Mutations at the interface between a nanobody and UPF0102 protein A2133_11695

The target is the bacterial UPF0102 protein A2133_11695.

Target sequence: MNPPVDRTARGRTGEQIAASFLSERGYRVLARNQRTPLGELDLVCRESAQVVIVEVKARCNEAYGTALEAIGPRKAGRLRAAALWWLADQGLLPCAIRFDAVVVDLDGYGLPRSLHHVRDVL

Starting nanobody, numbered sequentially along the chain: EVQLVESGGGLVQPGRSLTLSCAASGSISSKTLFGWYRQAPGKQRELVAAIEDGWSDYADSVKGRFTISRDNAKNSIYLQMNSLRPEDTALYYCARFGPTSYAKIYWGQGTQVTVSS

Here is the predicted structure of the unmutated complex.
Amino acid sequence: MNPPVDRTARGRTGEQIAASFLSERGYRVLARNQRTPLGELDLVCRESAQVVIVEVKARCNEAYGTALEAIGPRKAGRLRAAALWWLADQGLLPCAIRFDAVVVDLDGYGLPRSLHHVRDVL
Amino acid sequence: EVQLVESGGGLVQPGRSLTLSCAASGSISSKTLFGWYRQAPGKQRELVAAIEDGWSDYADSVKGRFTISRDNAKNSIYLQMNSLRPEDTALYYCARFGPTSYAKIYWGQGTQVTVSS
């Protein structure tokens, strides 16, 4: 039996799995891992006419003890400001916008066990 | 329509402080997201600070030196700029962000800040 995939493949696998999942469901992935002054945007997508900013959380089965990230007012506002900066920079404003989260649970080999897509988390 | 009027810019020496003000039309609430942006000559417009209901945050280049604040009774947003450096020289814009489901930025006309000896 081959050893588990390395950490680099695991990290990219989570976001790639989320992108593929969304593409299969009618989303168009416009960009990935976009840097802004207030942080990184994981996925920028379009569902029909709406831009959807997707936060991706990749978790390993044995790592349920990793810090759970609460989406409080500070994180929500920061994410909104980051997204608007990026959209302005790309010439995509004005637009309808939504913020989603995708949690991908990976096994020890980096393969998906489950995926949870939560719409409109902000 | 939404109008934003910046003031408080000027020429200052390095190390000094300056307070920018932004008067917004209509009433504002703690839920309205505002930001300060700046644009140096030959550079893209960049976000400097943002403020919403009970929080604020800053670009790394100004963290610890700049403070964004708001006074809802005066329909005003402020940027306190301390320890100014020549690289802070820019046209500073107040920005109001549209409702949470509609991404739009409303811009002011800008106020010039020049930091030089």

All structures here are predicted, and every binding outcome is computed from them rather than measured.

1. The first candidate makes the mutation A103V in the starting design, our initial reference. Ala103, in the binder's CDR3, rests against target Leu84 and Ile97 and forms a backbone hydrogen bond with target Cys95. Our model suggests that A103V hinders recognition of the target. The mutant cannot be placed with confidence, perhaps because a branched side chain is too wide where the backbones meet. The reference is unchanged.

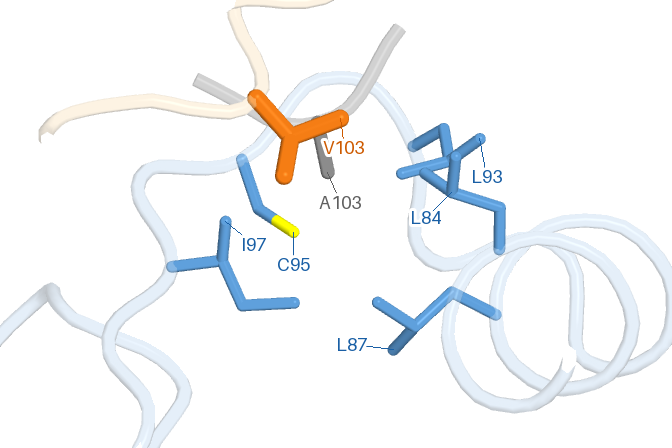
A103V is shown with target Leu84, Leu87, Leu93, Cys95 and Ile97, with the old side chain gray, the new one orange and the target residues blue. The close-ups each come from a single predicted structure, whose polar contacts are dashed; the discussion ignores those that don't recur across predictions.

2. A103K gives the same alanine, beside target Leu84 and Ile97, a long, positively charged side chain. Per the model, this probably lowers affinity for the target. No reliable binding mode emerges, and alanine stays. Lysine would plausibly crowd the site while burying a charge among nonpolar groups.

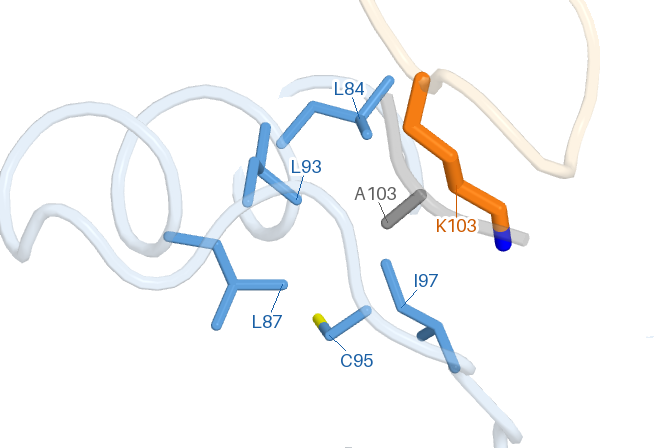
A103K is shown with target Leu84, Leu87, Leu93, Cys95 and Ile97.

3. I105L alters a CDR3 isoleucine that lies against target Leu84 and Leu93. If this mutation is made, the binder is predicted to bind worse. Its position on the target becomes uncertain, and the mutation is dropped. Since leucine keeps the size and hydrophobicity of isoleucine, the location of the branch may be what matters.

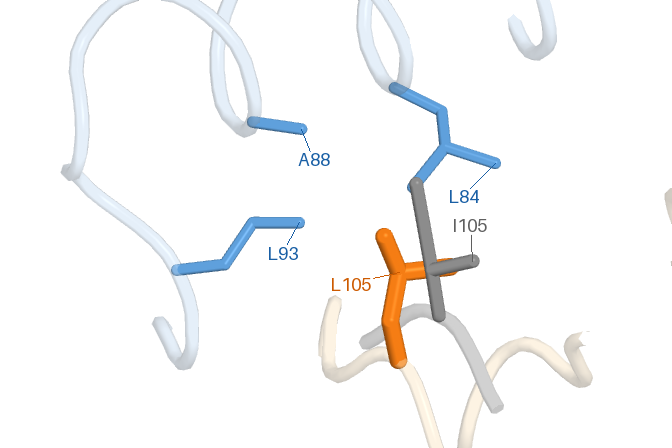
I105L is shown with target Leu84, Ala88 and Leu93.

4. A103F puts an aromatic ring where the binder's alanine meets target Leu84 and Ile97. Our model suggests that the ring hinders recognition. It yields no dependable complex, so the reference stands. Hydrophobic neighbors apparently do not guarantee room for a larger hydrophobic group.

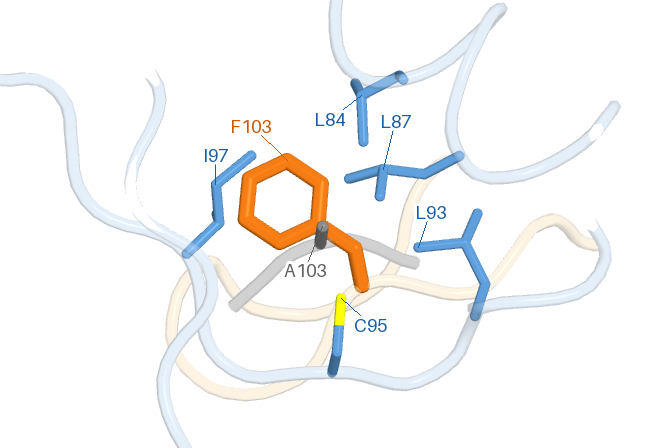
A103F is shown with target Leu84, Leu87, Leu93, Cys95 and Ile97.

5. D53W replaces a CDR2 aspartate that has no consistent contact with the target. Per the model, the mutation probably lowers affinity. The mutant has no trustworthy placement and is set aside. The contacts offer no explanation, though an effect on the shape of CDR2 is possible.

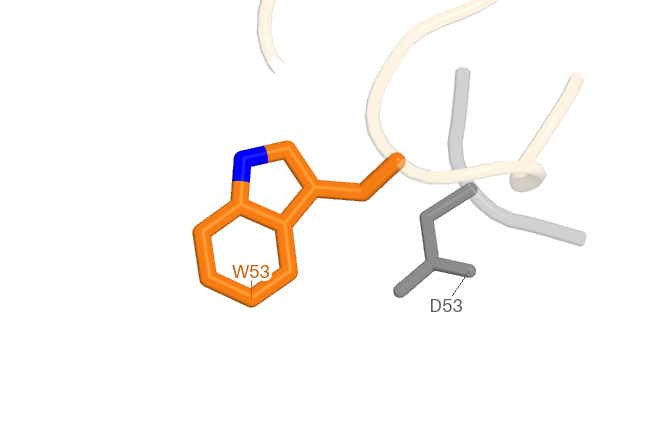
D53W is shown, with no target residue near enough to draw.

6. D57G removes a CDR2 side chain that leans on target Leu38 and forms a salt bridge with target Arg78. With this mutation, the binder is expected to bind better, and the candidate becomes the reference. Gly57 only grazes Leu38, but binder Trp55 gains contact with target Ala81. In CDR3, the backbone hydrogen bond to target Ile97 passes from Ser101 to Thr100, while Tyr102 loses contact with target Cys95 and Ala103 with target Leu84. Removing the aspartate may let the whole binder settle differently, a benefit that could outweigh a salt bridge.

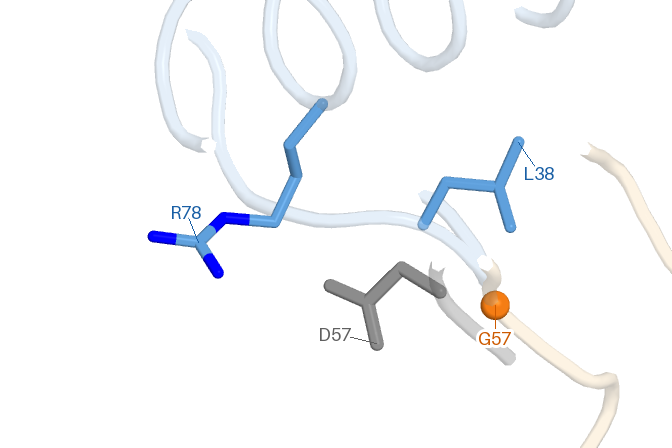
D57G is shown with target Leu38 and Arg78.

7. I105F enlarges binder Ile105, which in the new reference contacts target Leu93. Our model suggests that this severely hinders recognition. No credible arrangement of the complex is found, and isoleucine is retained. Like leucine, phenylalanine lacks a branch at the beta carbon, and its bulk may add to the misfit.

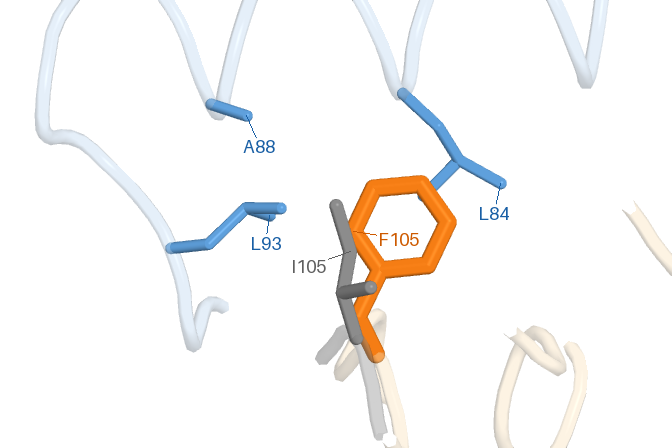
I105F is shown with target Leu84, Ala88 and Leu93.

8. A103I changes the binder alanine that still touches target Ile97 and bonds to the backbone of target Cys95. Per the model, it probably lowers affinity sharply. The binder cannot be positioned reliably, and the reference holds. Valine, lysine, phenylalanine and isoleucine differ in chemistry but are all larger than alanine, which points to a lack of space.

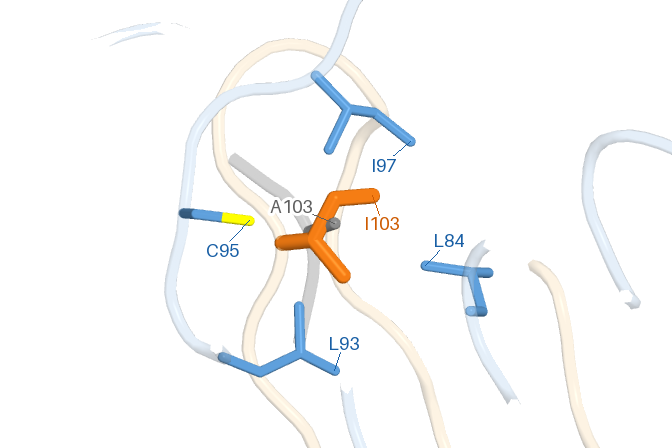
A103I is shown with target Leu84, Leu93, Cys95 and Ile97.

9. Y102R exchanges a CDR3 tyrosine lying against target Pro94 for arginine. If it is made, the binder is predicted to bind about equally well, so the reference keeps tyrosine. Arg102 merely brushes target Pro94, Cys95 and Ala96. The contact between the aromatic ring and the proline thus appears dispensable.

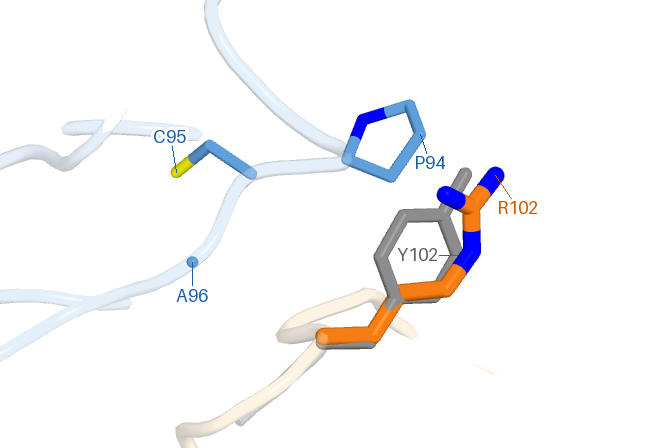
Y102R is shown with target Pro94, Cys95 and Ala96.

10. T100W replaces the CDR3 threonine that both touches target Ile97 and pairs with its backbone. Our model suggests that recognition is essentially unaffected, and the mutation is not carried forward. Trp100 keeps the hydrogen bond and spreads over target Arg80, Leu84, Ile97 and Phe99. The broader contact brings no evident gain, so the backbone may matter more here than the side chain.

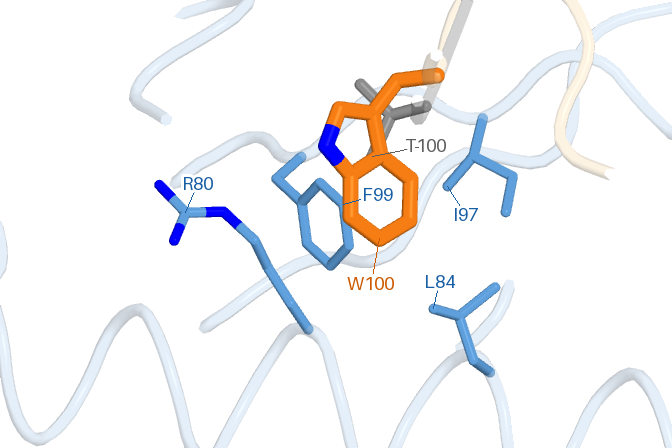
T100W is shown with target Arg80, Leu84, Ile97 and Phe99.

11. S101E adds a negative charge at a CDR3 serine that only skims target Ala96. Per the model, it probably leaves affinity about the same, and serine stays. Glu101 makes only glancing contact with target Cys95 and Ala96. The side chain likely faces solvent, where a charge is easily tolerated.

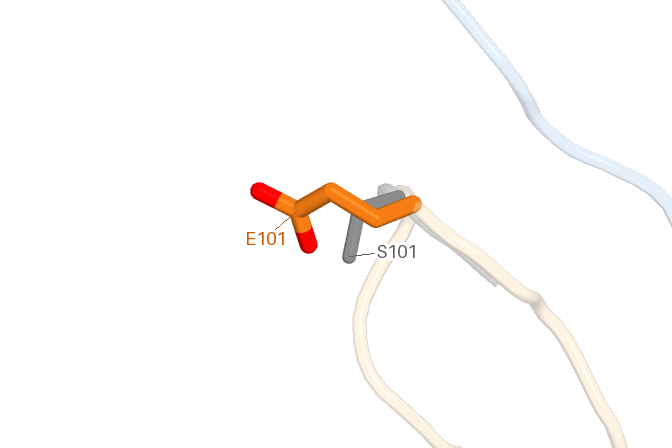
S101E is shown, with no target residue near enough to draw.

12. This candidate combines L33W, G57A, T100V and Y102N. In the reference, CDR1 Leu33 contacts target Ala81, Gly57 grazes target Leu38, Thr100 engages target Ile97, and Tyr102 rests on target Pro94. With these mutations, the binder is expected to bind worse, and none is kept. Trp33 reaches target Leu84 as well as Ala81, and Ala57 still only grazes Leu38. Val100 retains the backbone bond but loses the packing on Ile97, Asn102 makes only faint contacts, and binder Trp55 parts from target Arg74. The lost packing may outweigh the gain, but no single mutation can be blamed.

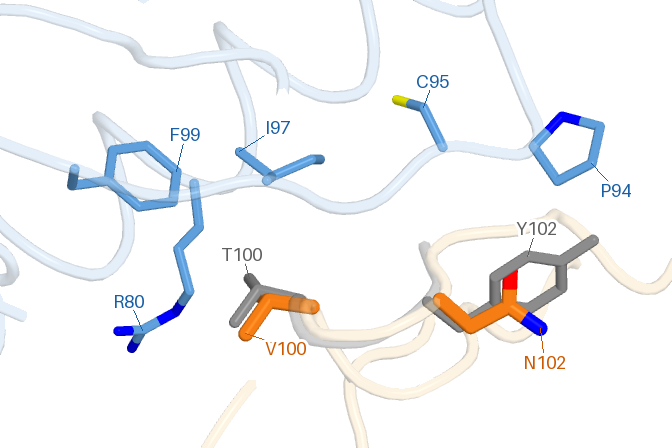
T100V and Y102N are shown with target Arg80, Pro94, Cys95, Ile97 and Phe99.

13. L33E, D53F, S101V and A103V are made together. Binder Leu33 contacts target Ala81, Asp53 has no regular partner, Ser101 skims target Ala96, and Ala103 meets target Cys95 and Ile97. Our model suggests that the combination greatly hinders recognition. It gives no convincing complex and is discarded. A103V was unfavorable alone in the starting design and is a likely contributor, although the shares of the other mutations are unknown.

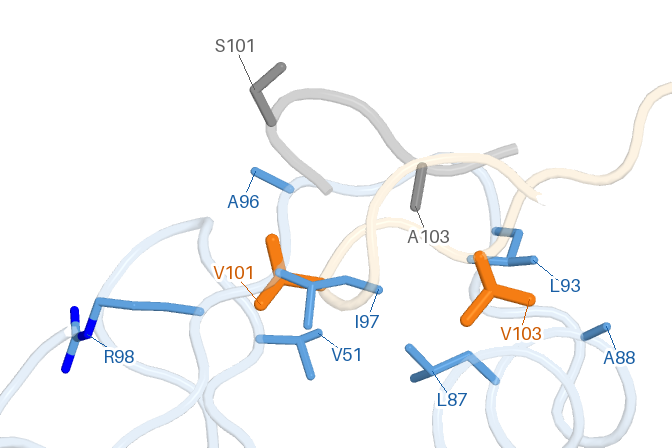
A103V and S101V are shown on the variant laid onto the reference's pose, with target residues including Leu87, Leu93, Ala96 and Ile97.

14. E52Y replaces the CDR2 glutamate that forms a salt bridge with target Arg80. Per the model, the mutation probably boosts affinity, and it joins D57G in the reference. Tyr52 lies against Gly77 and Arg80 on the target helix and hydrogen-bonds to that arginine, while binder Leu33 gains contact with target Leu84. A glycine leaves an open patch on a helix, and the tyrosine ring plausibly covers it without giving up a polar link to the target.

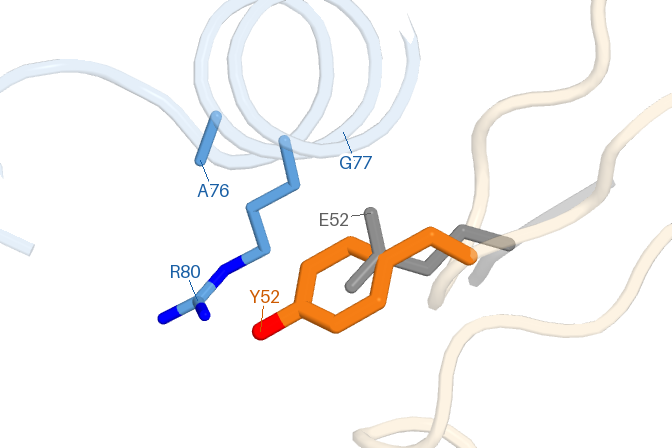
E52Y is shown with target Ala76, Gly77 and Arg80.

15. P99A changes a CDR3 proline that has no lasting contact with the target. If it is made, the binder is predicted to bind worse, so the reference is unchanged. Ala99 finds no steady partner either. Binder Thr100, however, loses its packing and backbone bond with target Ile97, and Ser101 takes over the bond. Proline restricts the backbone, so in this setting it may help by shaping the loop.

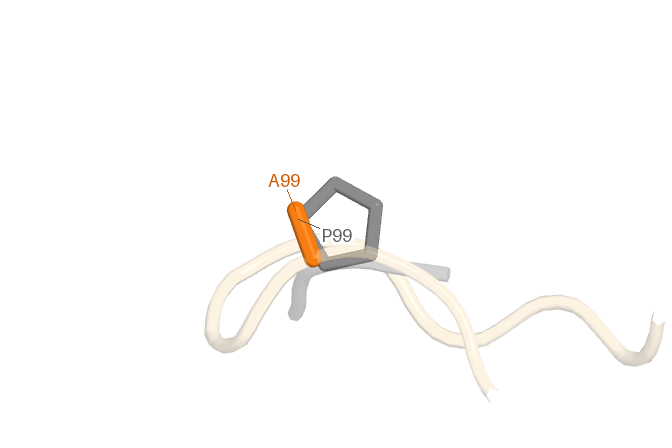
P99A is shown, with no target residue near enough to draw.

16. The next candidate carries S56T, P99A, Y102I and I105V. Binder Ser56, in CDR2, and Pro99 lack consistent contacts, while Tyr102 rests on target Pro94 and Ile105 on target Leu93. Our model suggests that the set enhances recognition, and all four mutations enter the reference. Thr56 lightly touches target Pro37 and Leu38, Ile102 sits against target Ala96, and Val105 keeps the Leu93 contact. Ala99 remains without a partner, and Thr100 again gives up target Ile97 as the backbone bond moves to Ser101. Because P99A alone was unfavorable, something among the other mutations must offset or alter its effect. Beta-branched residues favor extended backbones and might steady CDR3 along the target strand, but no individual contribution is isolated.

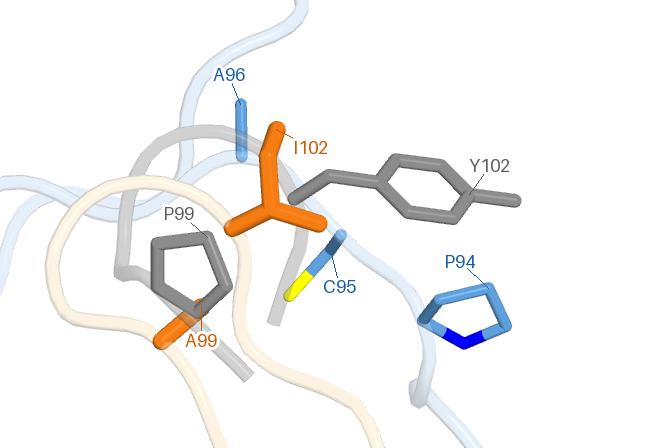
Y102I and P99A are shown with target Pro94, Cys95 and Ala96.

17. K104I removes the charge from a CDR3 residue lying against target Pro94. Per the model, it probably does not alter affinity appreciably, and lysine is retained. Ile104 contacts the same proline. The hydrocarbon portion of lysine seems to supply all the nonpolar surface this contact needs.

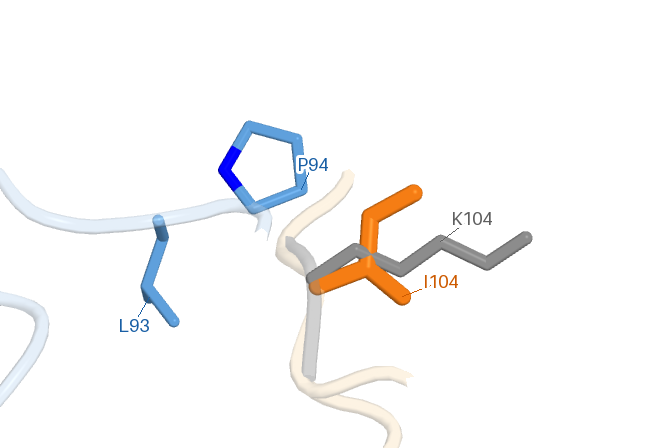
K104I is shown with target Leu93 and Pro94.

18. G98V adds a side chain to a CDR3 glycine with no regular target contact. With this mutation, the binder is expected to bind about equally well, and the reference keeps glycine. Val98 just reaches target Leu84, and binder Ile102 gains contact with target Cys95. There appears to be room for valine, but little to gain from filling it.

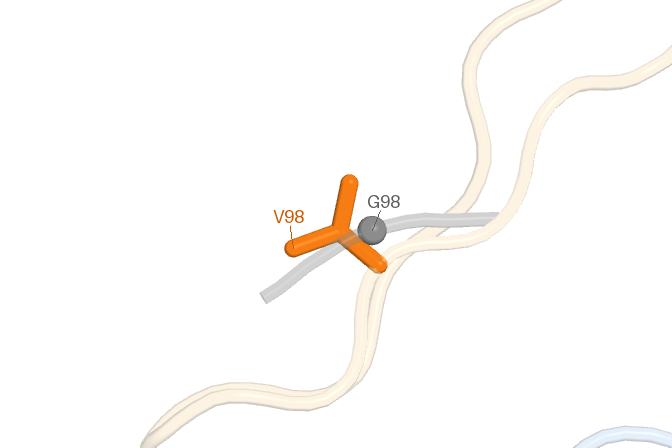
G98V is shown, with no target residue near enough to draw.

19. This candidate combines Y52R, W55L, G57Y and I102F. Binder Tyr52 now lies on target Gly77 and Ala81, and Trp55 on target Arg74 and Arg78. Gly57 brushes target Pro37, Leu38 and Trp85, and Ile102 contacts target Ala96. Our model suggests that these mutations severely hinder recognition. No binding mode can be assigned with confidence, and the reference stands. Plausible causes include the loss of aromatic rings from the helix contact, a new positive charge near the target's arginines, and crowding at binder position 57, but their effects cannot be separated from each other or from that of I102F.

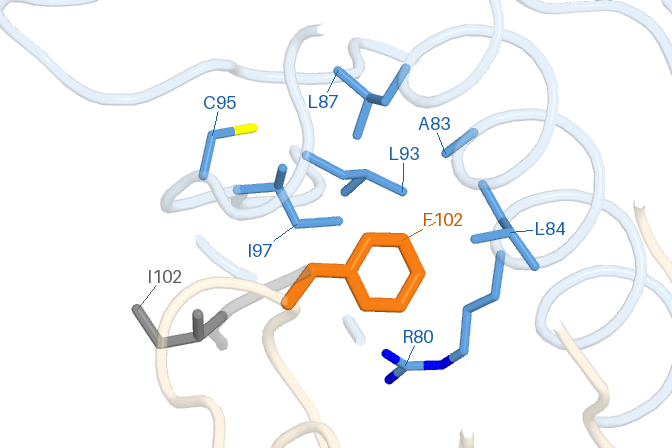
I102F is shown with target residues including Arg80, Leu84, Leu87, Cys95 and Ile97.

The best design overall is candidate 16, which differs from the start by E52Y, S56T, D57G, P99A, Y102I and I105V. It is predicted to bind far better than the starting nanobody, although confidence in its modelled interface is only moderate.

Final sequence: EVQLVESGGGLVQPGRSLTLSCAASGSISSKTLFGWYRQAPGKQRELVAAIYDGWTGYADSVKGRFTISRDNAKNSIYLQMNSLRPEDTALYYCARFGATSIAKVYWGQGTQVTVSS

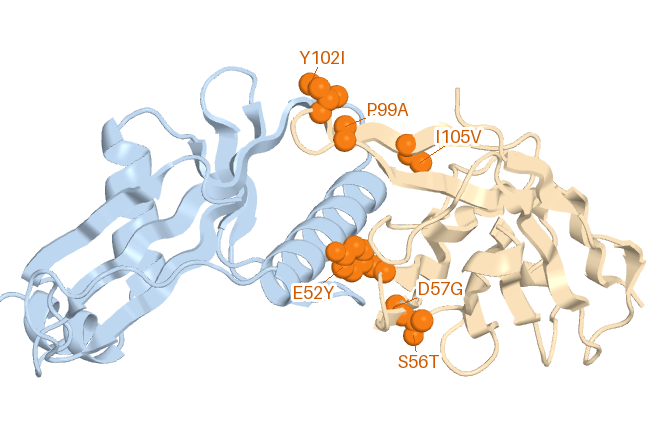
The final complex is shown with the target pale blue, the binder pale orange and the side chains that differ from the start as orange spheres.

The predictions favor a binder that covers the target's helical surface with aromatic and aliphatic side chains. In CDR2, Tyr52 lies over target Gly77 and Ala81, and Trp55 against target Arg74 and Arg78. Binder Leu33 and Phe97 share target Leu84, while binder Leu47 and Ala50 meet target Trp85. Despite the target's arginines, tyrosine at binder position 52 and glycine at 57 are each preferred to the acidic residue that forms a salt bridge there.

Along the target strand, the predictions favor backbone pairing, from binder Ser101 to target Ile97 and from binder Ala103 to target Cys95. Binder position 103 is best kept as small as alanine, and position 105 suits a beta-branched residue, isoleucine or valine, against target Leu93. Binder positions 98, 100, 101, 102 and 104 each tolerate a quite different side chain without clear gain, and Thr56, Ala99, Ile102 and Val105 are supported as an improvement only as a group. The changes to avoid are larger residues at 103, leucine or phenylalanine at 105, tryptophan at 53, and P99A on its own.